Scientist: The surface our antibody Fv covers is a patch of helices and loops on the carrier domain of NorC, a spectinabilin polyketide synthase protein from Streptomyces orinoci.

The target is: LPESERERAVLHTVCEQAAVVLNLTSAADLDTGKAFTDLGFVSMTAMELRNRLATATGIRLTPTAAFDHPTPEKLAAHLLSRL

The starting binder is: VH: EVQLVESGGGLVQPGGSLRLSCAASGFKLSNYFMNWVRQAPGKGLEWVGEIRTKLQSYTTHYAESVKGRFTISRDDSKNSLYLQMNSLKTEDTAVYYCARPVYEDADNDDDAPSLDPWGQGTTVTVSS VL: DIVMTQTPLSLSVTPGQPASISCKSSQSLEDDDGYQGLNWVLQKPGQSPQRLIYEATNRFSGVPDRFSGSGSGTDFTLKISRVEAEDVGVYYCMQYLDHPTFGQGTKLEIK

Computed backbone of the complex, before any changes:
């Protein structure tokens, strides 16, 4: 994939999995610049997001990944750098 | 419920071709790497290959014993995985499983991969 | 290629007695983060494989606590504290650092 399409695809994947974890009907409702804590994540749901993203990318993530990279945009950038 | 169902096995002569399918249900295939694993009669499990997701350009990897003869593909819109087997040899006789990698939390708080689920398998017999 | 070697290849156990299966890898399964890339898988007669243990020691949901895994690096052990009739089958160790590879399997039978 072209780099810009890859960036969008990774961000979309992060948002899609976050929406699933939060039981949202659509990933489109997520503000990708907001902190995961402001989107409603707590320790347990952040861990579930981590596992879902590790599964989708094959990239093992630390338990604190959603806090170390605290917005969908930042977490997507981290994942992209490791693809 | 999460399920994988293989199909397309059968009897084929050496040098022939066969295409296996793996239908996924209860999860969105597009979010998962996928593997094929085989088991020859009376033998152990042998990894055949993997296919990755769209994020990694559907990259594939194969065991040396099948490289160049087998091709893994996927159709995420149909929630299906495929194994195209060409130039078949008698040593390719086996039950073929598809299996899904999943990451789970571990004791040290790292996540760790395993394979779940496995399909029921489909039997390929390569014989004259 | 990481070669996985299991011993014994066959076990015959009296019900209620313990069983122990060894798995050695040709190179360390510990990555830079301390992750142990070792799984145990069971294939019961006439069934497809099913997962038992991940990261050497962690039981999957529904796996009885009589199963325990131990070890690190290149040497790993699966123990069944009290074998039951339902435990018969073939046990595989499986490394999964990059892609899975399997030991030869250990067939467990009841005497």
């Amino acid at each position: 994939l072209p780099e810009s399409e890859r960036e969008r695809a990774v961000l979309h994947t992060v948002c899609e999995q976050a929406a699933v974890v939060l039981n949202l009907t659509s990933a489109a409702d997520l503000d990708t610049g907001k902190a995961f804590t402001d989107l409603g994540f707590v320790s347990m749901t952040a861990m579930e997001l981590r596992n879902r993203l590790a599964t989708a990318t094959g990239i093992r993530l630390t338990p604190t990944a959603a806090f170390d990279h605290p917005t969908p945009e930042k977490l997507a950038a981290h994942l992209l750098s490791r693809l | 419920e999460v399920q994988l169902v293989e199909s397309g096995g059968g009897l084929v002569q050496p040098g022939g071709s066969l295409r296996l399918s793996c239908a996924a249900s209860g999860f969105k295939l597009s979010n998962y790497f996928m593997n094929w694993v085989r088991q020859a009669p009376g033998k152990g499990l042998e990894w055949v290959g993997e296919i990755r997701t769209k994020l990694q350009s559907y990259t594939t990897h194969y065991a040396e014993s099948v490289k160049g003869r087998f091709t893994i593909s996927r159709d995420d819109s149909k929630n299906s995985l495929y194994l195209q087997m060409n130039s078949l040899k008698t040593e390719d006789t086996a039950v073929y499983y598809c299996a899904r990698p999943v990451y789970e939390d571990a004791d040290n708080d790292d996540d760790a991969p395993s394979l779940d689920p496995w399909g029921q398998g489909t039997t390929v017999t390569v014989s004259s | 290629d990481i070669v996985m070697t299991q011993t014994p290849l066959s076990l015959s156990v009296t019900p209620g007695q313990p069983a122990s299966i060894s798995c050695k890898s040709s190179q360390s399964l510990e990555d830079d983060d301390g992750y142990q890339g070792l799984n145990w898988v069971l294939q019961k007669p006439g069934q497809s494989p099913q997962r038992l243990i991940y990261e050497a020691t962690n039981r999957f949901s529904g796996v009885p606590d009589r199963f325990s895994g131990s070890g690190s690096g290149t040497d790993f052990t699966l123990k069944i504290s009290r074998v039951e009739a339902e435990d018969v089958g073939v046990y595989y160790c499986m490394q999964y650092l990059d892609h899975p590879t399997f030991g030869q399997g250990t067939k467990l039978e009841i005497k």

Colleague: Every structure and outcome here is computed, not measured. Numbering is sequential along each chain; binder residues carry VH or VL, and unprefixed residues are the target's. Initially, VH Y103 lies against A54, T55, G58 and R60, VH L55 covers A9, V10 and T13, and acidic binder residues pair with R50 and R60. Each candidate faces the baseline, the best design so far.

Scientist: True or false: VL D31->E weakens binding.

Colleague: False; predicted binding is far stronger, and this becomes the baseline. Both residues form a salt bridge with R60, but glutamate's extra reach may let neighbouring loops settle better. VH D110 now meets L61 and T62, and VH D111 gains a backbone-to-backbone hydrogen bond with L61.

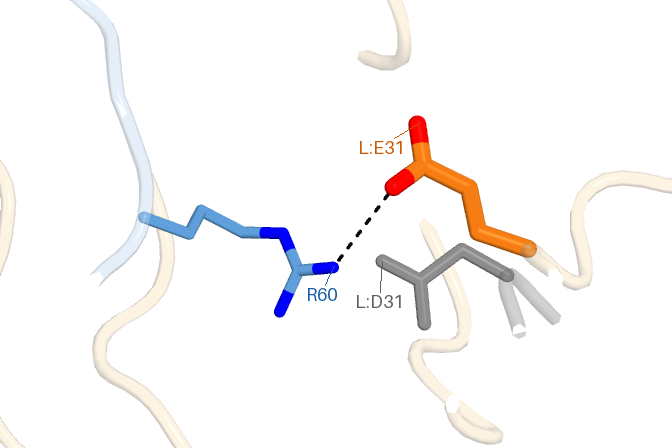
VL D31->E beside R60, with the old side chain gray, the new one orange and the target blue. Here and below, any dashes link polar atoms that lie close in one sampled model; the text counts only contacts that most of the models share.

Scientist: Is the VH Q56->L + VH Y103->Q candidate a weaker or stronger partner?

Colleague: Much weaker, by prediction. VH L56 cannot keep glutamine's hydrogen bond to the T57 backbone, and VH Q103 loses the tyrosine's hold on G58 and R60. Salt bridges from VH K28 to E16 and VH D110 to R60 also disappear. Either edit could be responsible.

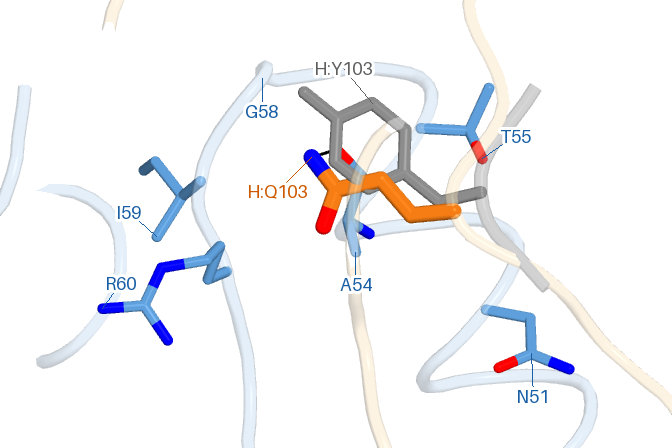
VH Y103->Q with target A54, T55, G58 and R60.

Scientist: Predict the effect of VH D109->G + VH D110->L on complex formation.

Colleague: It is predicted to be favoured, so both edits join the baseline. The VH G109 backbone hydrogen-bonds to R50, which aspartate only grazed. VH L110 surrenders a salt bridge to R60 and makes little contact, while VH D111 gains packing there. Glycine's flexibility may help the loop fit.

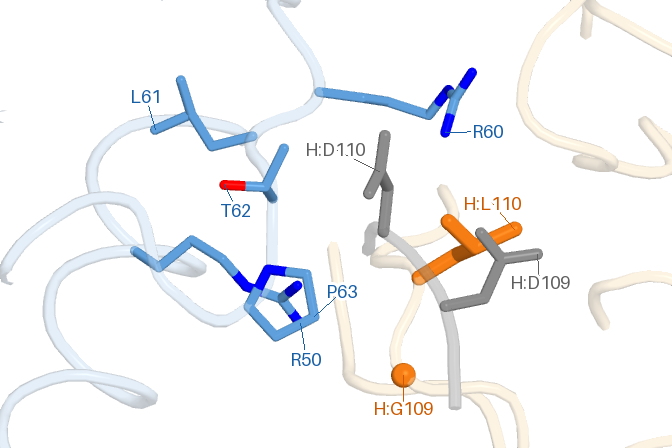
VH D109->G + VH D110->L with target R50, R60, L61, T62 and P63.

Scientist: Should VH L55->F + VH Y103->E go into affinity maturation?

Colleague: No; predicted binding falls sharply, and no reliable complex emerges. Phenylalanine might crowd leucine's site at A9, V10 and T13, while glutamate probably replaces the tyrosine's packing poorly.

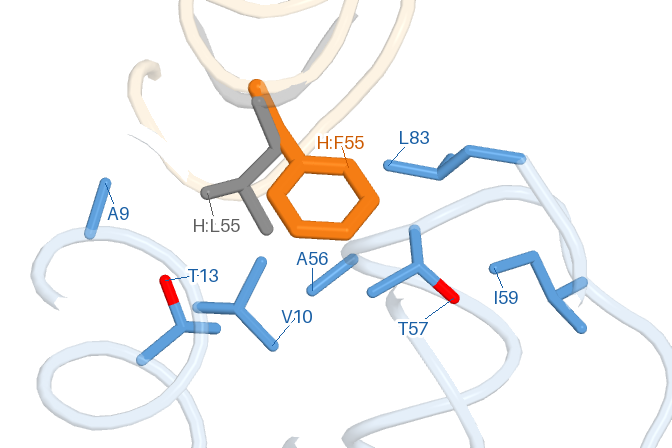
VH L55->F with target A9, V10 and T13.

Scientist: Does VH Y103->S + VH D105->W + VL Y35->Q reduce affinity?

Colleague: Yes, predicted affinity drops greatly. Both tyrosines rested against R60, and VH D105 bonded with R50 and N51. Losing these together may be too much, though the new arrangement is too uncertain to read.

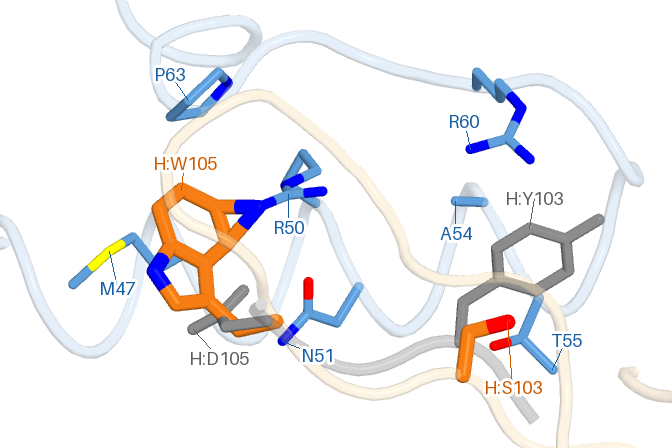
VH Y103->S + VH D105->W with target R50, N51, T55 and R60.

Scientist: Does VH N31->F + VH G109->D + VL E31->D give better affinity than the baseline?

Colleague: No, far poorer predicted affinity. VH F31 leans on E16, which asparagine only brushed, perhaps explaining why VH K28 loses its salt bridge there. VH D109 exchanges the R50 hydrogen bond for contact with P63, while VL D31 still pairs with R60.

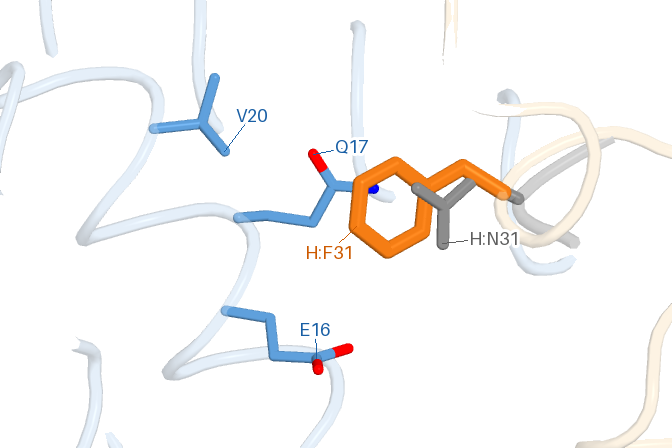
VH N31->F with target E16, Q17 and V20.

Scientist: True or false: VH T53->N + VH G109->A + VH L110->F weakens binding.

Colleague: True, predicted binding is much weaker. VH N53 retains the bond to the A56 backbone, but CDR-H3 seems to rearrange: VH A109 meets M47, and VH F110 takes over the backbone bond to R50. VH Y103 loses its bond to T55, and VH K28 its bridge to E16.

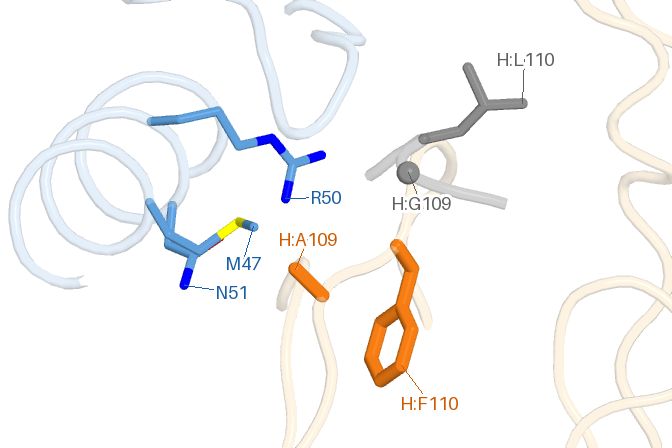
VH G109->A + VH L110->F with target M47, R50 and N51, the old binder overlaid on the new pose.

Scientist: Is VH F33->D + VH E104->D + VH L110->V a weaker or stronger partner?

Colleague: Far weaker, the prediction suggests, with no dependable placement. VH F33 covered T57 and G58, while the other residues hardly reached the target. Replacing that ring with a charge is a plausible cause, though it isn't isolated.

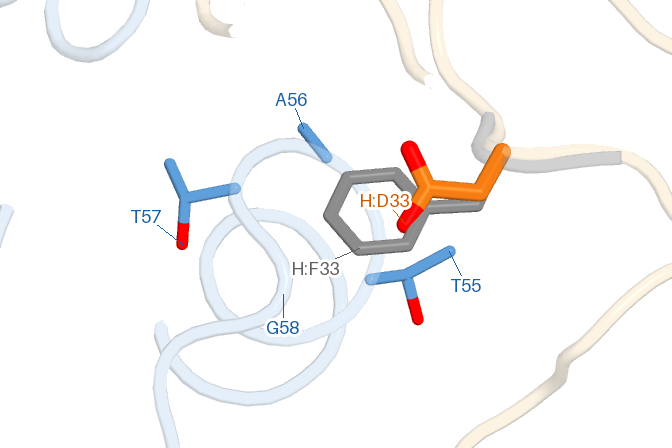
VH F33->D with target T55, A56, T57 and G58.

Scientist: Predict how VH V102->N + VH Y103->S + VH D105->Q affects complex formation.

Colleague: It is predicted to be strongly disfavoured, and the binder's position is unresolved. VH V102 only skimmed T55, whereas VH D105 engaged R50 and N51. Serine is probably too small to cover the tyrosine's patch, but the edits' effects can't be separated.

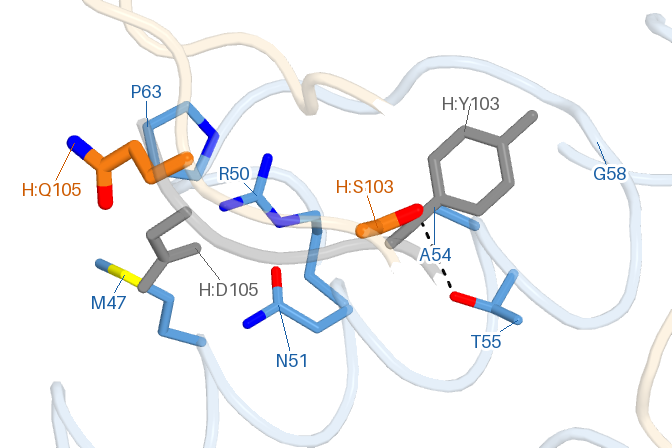
VH Y103->S + VH D105->Q with target R50, N51, A54, T55 and G58.

Scientist: Should VL Y35->G go into affinity maturation?

Colleague: No; it is expected to undermine binding severely, leaving no trustworthy model of the complex. Glycine removes the ring that lay against R60, support this baseline apparently needs.

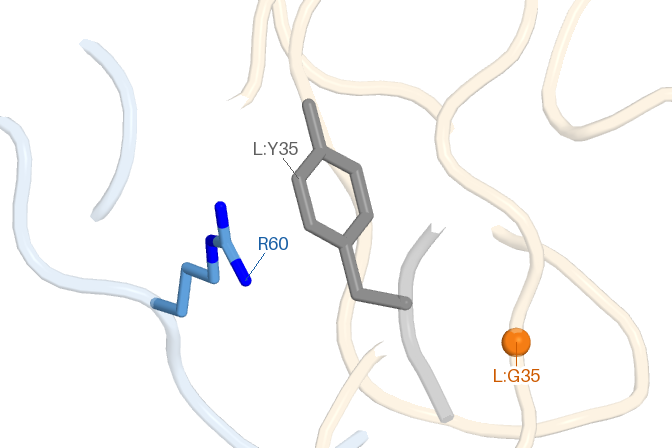
VL Y35->G with target R60.

Scientist: Does VH E104->Q + VH L110->D reduce affinity?

Colleague: Yes, computed affinity falls steeply. Neither position makes much contact before or after, so local contacts don't explain it. Farther away, VH T53 loses its bond to A56, and VH L55 leaves T13.

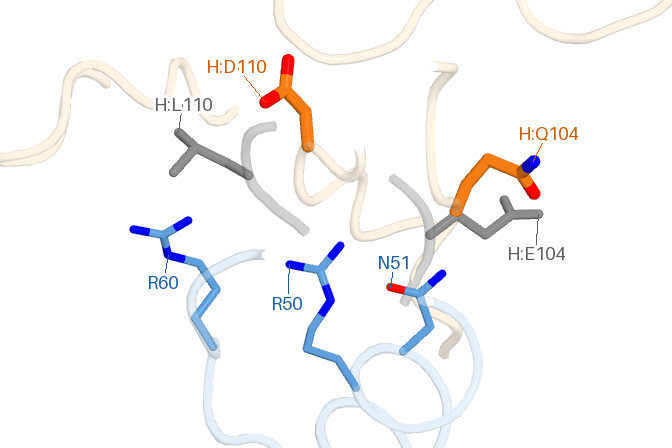
VH E104->Q + VH L110->D with target R50, N51 and R60.

Scientist: Does VH Q56->R + VH D105->Q + VH D111->A beat the baseline's affinity?

Colleague: Yes, predicted affinity is better, and all three are carried forward. VH R56 keeps the bond to the T57 backbone and adds packing against T57 and L83. VH Q105 trades bonds with R50 and N51 for contact with M47. VH A111 stays against R50 and R60, without aspartate's bonds to R50 and L61. Added packing and a lower cost of burying charge may outweigh the lost salt bridges.

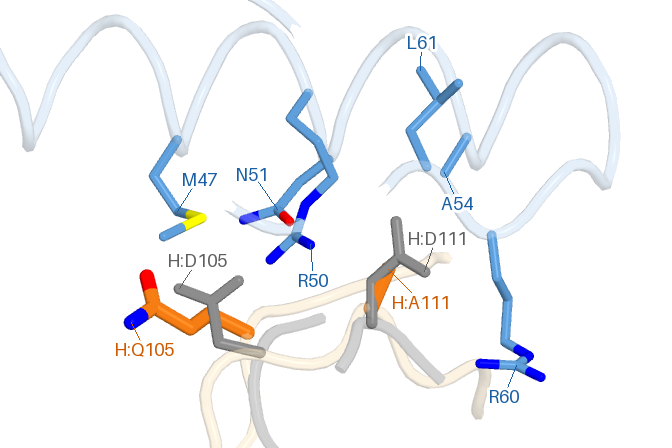
VH D105->Q + VH D111->A with target M47, R50, N51, R60 and L61.

Scientist: True or false: VH P101->S weakens binding.

Colleague: False; predicted binding barely shifts, and the baseline stays. Either residue only grazes T55, which may explain the tolerance. VH Y103 gains a hydrogen bond to the G58 backbone without evident benefit.

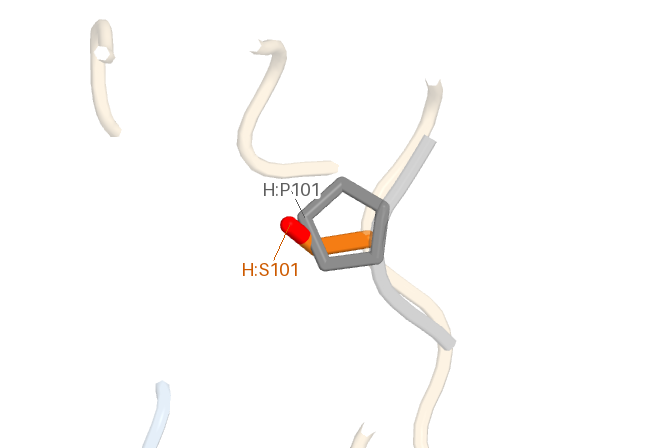
VH P101->S, with no target residue near enough to draw.

Scientist: Is VH Y32->T + VH L110->Y a weaker or stronger partner?

Colleague: Weaker, according to the prediction. VH T32 loses most of the ring's contact with T55. VH Y110 reaches T62, where leucine only brushed R50, but that apparently doesn't compensate.

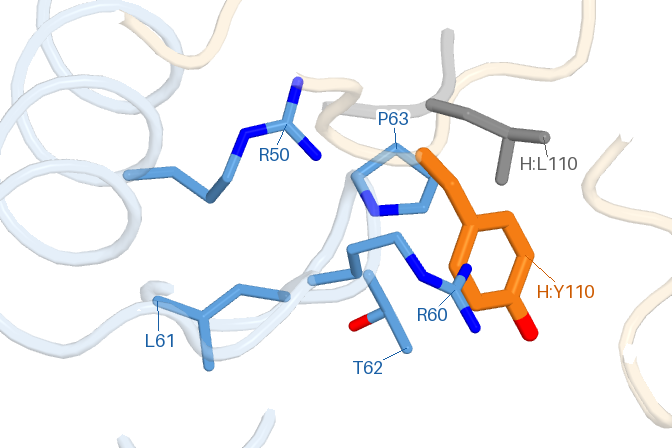
VH L110->Y with target R50, R60, L61, T62 and P63.

Scientist: Predict the effect of VH Y103->W + VL E31->D on complex formation.

Colleague: It is predicted to be about unchanged, so the baseline holds. Tryptophan preserves contact with A54, T55 and G58, though not R60, suggesting another aromatic can serve. VL D31 retains the R60 salt bridge, and new R60 contacts from VH L110 and VH A111 may offset its shorter reach.

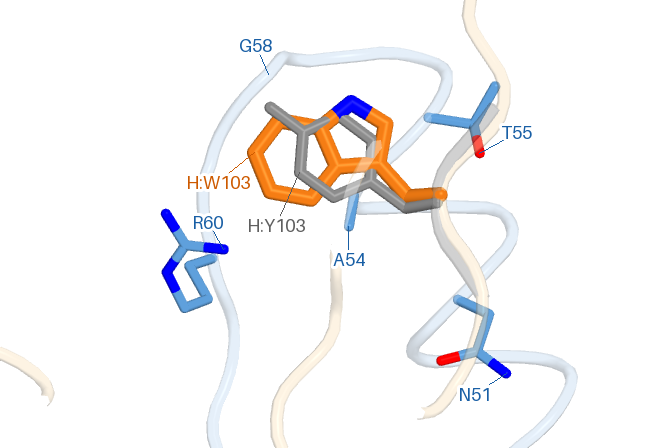
VH Y103->W with target A54, T55, G58 and R60.

Scientist: Should VH L55->Q go into affinity maturation?

Colleague: Optional; modelled binding seems unaffected, and the baseline keeps leucine. Glutamine leaves A9 but still lies against V10 and T13 and hydrogen-bonds to T13, apparently an even trade.

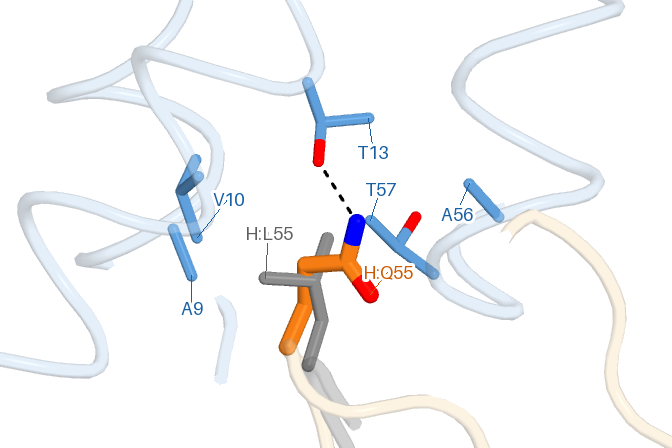
VH L55->Q with target A9, V10 and T13.

Scientist: Does VH T53->N + VH Y103->W + VL Y35->G reduce affinity?

Colleague: No, predicted affinity stays about level, and the baseline stands. VH N53 keeps the A56 hydrogen bond and VH W103 covers A54, T55 and G58, while VL G35 scarcely reaches R60. That glycine was very costly alone on an earlier baseline. New contacts from VH Q105 to R50, VH L110 to T62 and VH A111 to L61 may cushion it here.

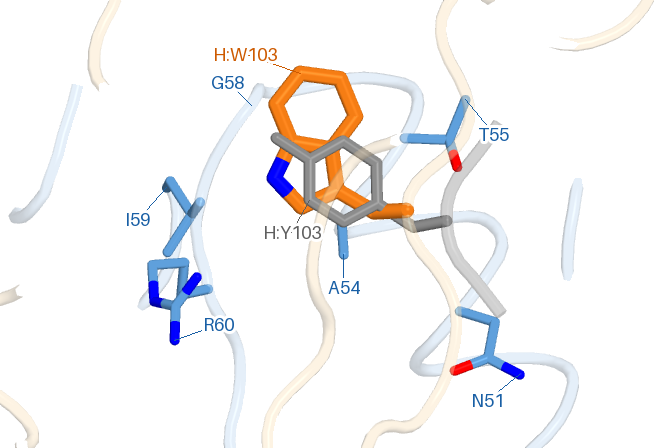
VH Y103->W with target A54, T55, G58, I59 and R60.

Scientist: Which design is best overall?

Colleague: The one carrying VL D31->E + VH Q56->R + VH D105->Q + VH D109->G + VH D110->L + VH D111->A. It is predicted to bind far better than the start, with a confidently modelled interface.

Its sequence is: VH: EVQLVESGGGLVQPGGSLRLSCAASGFKLSNYFMNWVRQAPGKGLEWVGEIRTKLRSYTTHYAESVKGRFTISRDDSKNSLYLQMNSLKTEDTAVYYCARPVYEQADNGLAAPSLDPWGQGTTVTVSS VL: DIVMTQTPLSLSVTPGQPASISCKSSQSLEEDDGYQGLNWVLQKPGQSPQRLIYEATNRFSGVPDRFSGSGSGTDFTLKISRVEAEDVGVYYCMQYLDHPTFGQGTKLEIK

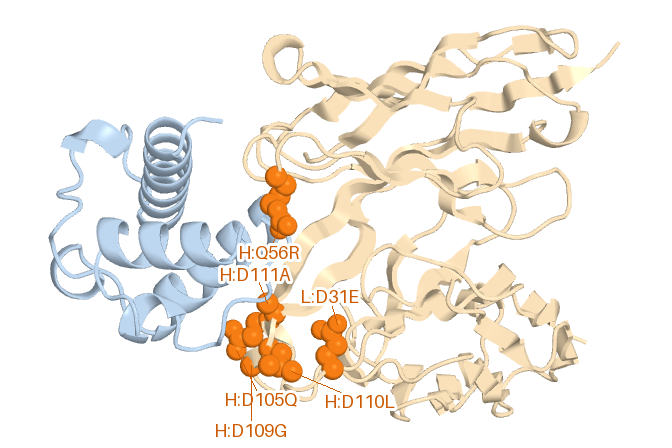
The whole final complex, target pale blue and binder pale orange, with side chains that differ from the start as orange spheres.

Scientist: What does this target want from a binder?

Colleague: The predictions favour aromatic cover from A54 to G58, supplied by VH Y32, VH F33 and tyrosine or tryptophan at VH 103. Alongside, VH T53 and VH R56 hydrogen-bond to the target backbone, leucine or glutamine at VH 55 covers V10 and T13, and VH K28 pairs with E16.

Around R60, they favour the acids VL E31 and VL D33 plus the VL Y35 ring, although the need for the longer acid and the ring depends on context. Near M47 and R50, they favour a less acidic loop, with VH Q105, VH G109, VH L110 and VH A111, introduced in groups.

They argue against small or polar non-aromatic residues at VH 103, removing the rings at VH 32 or VH 33, and replacing VH G109 or VH L110, though each of these warnings comes from combined edits.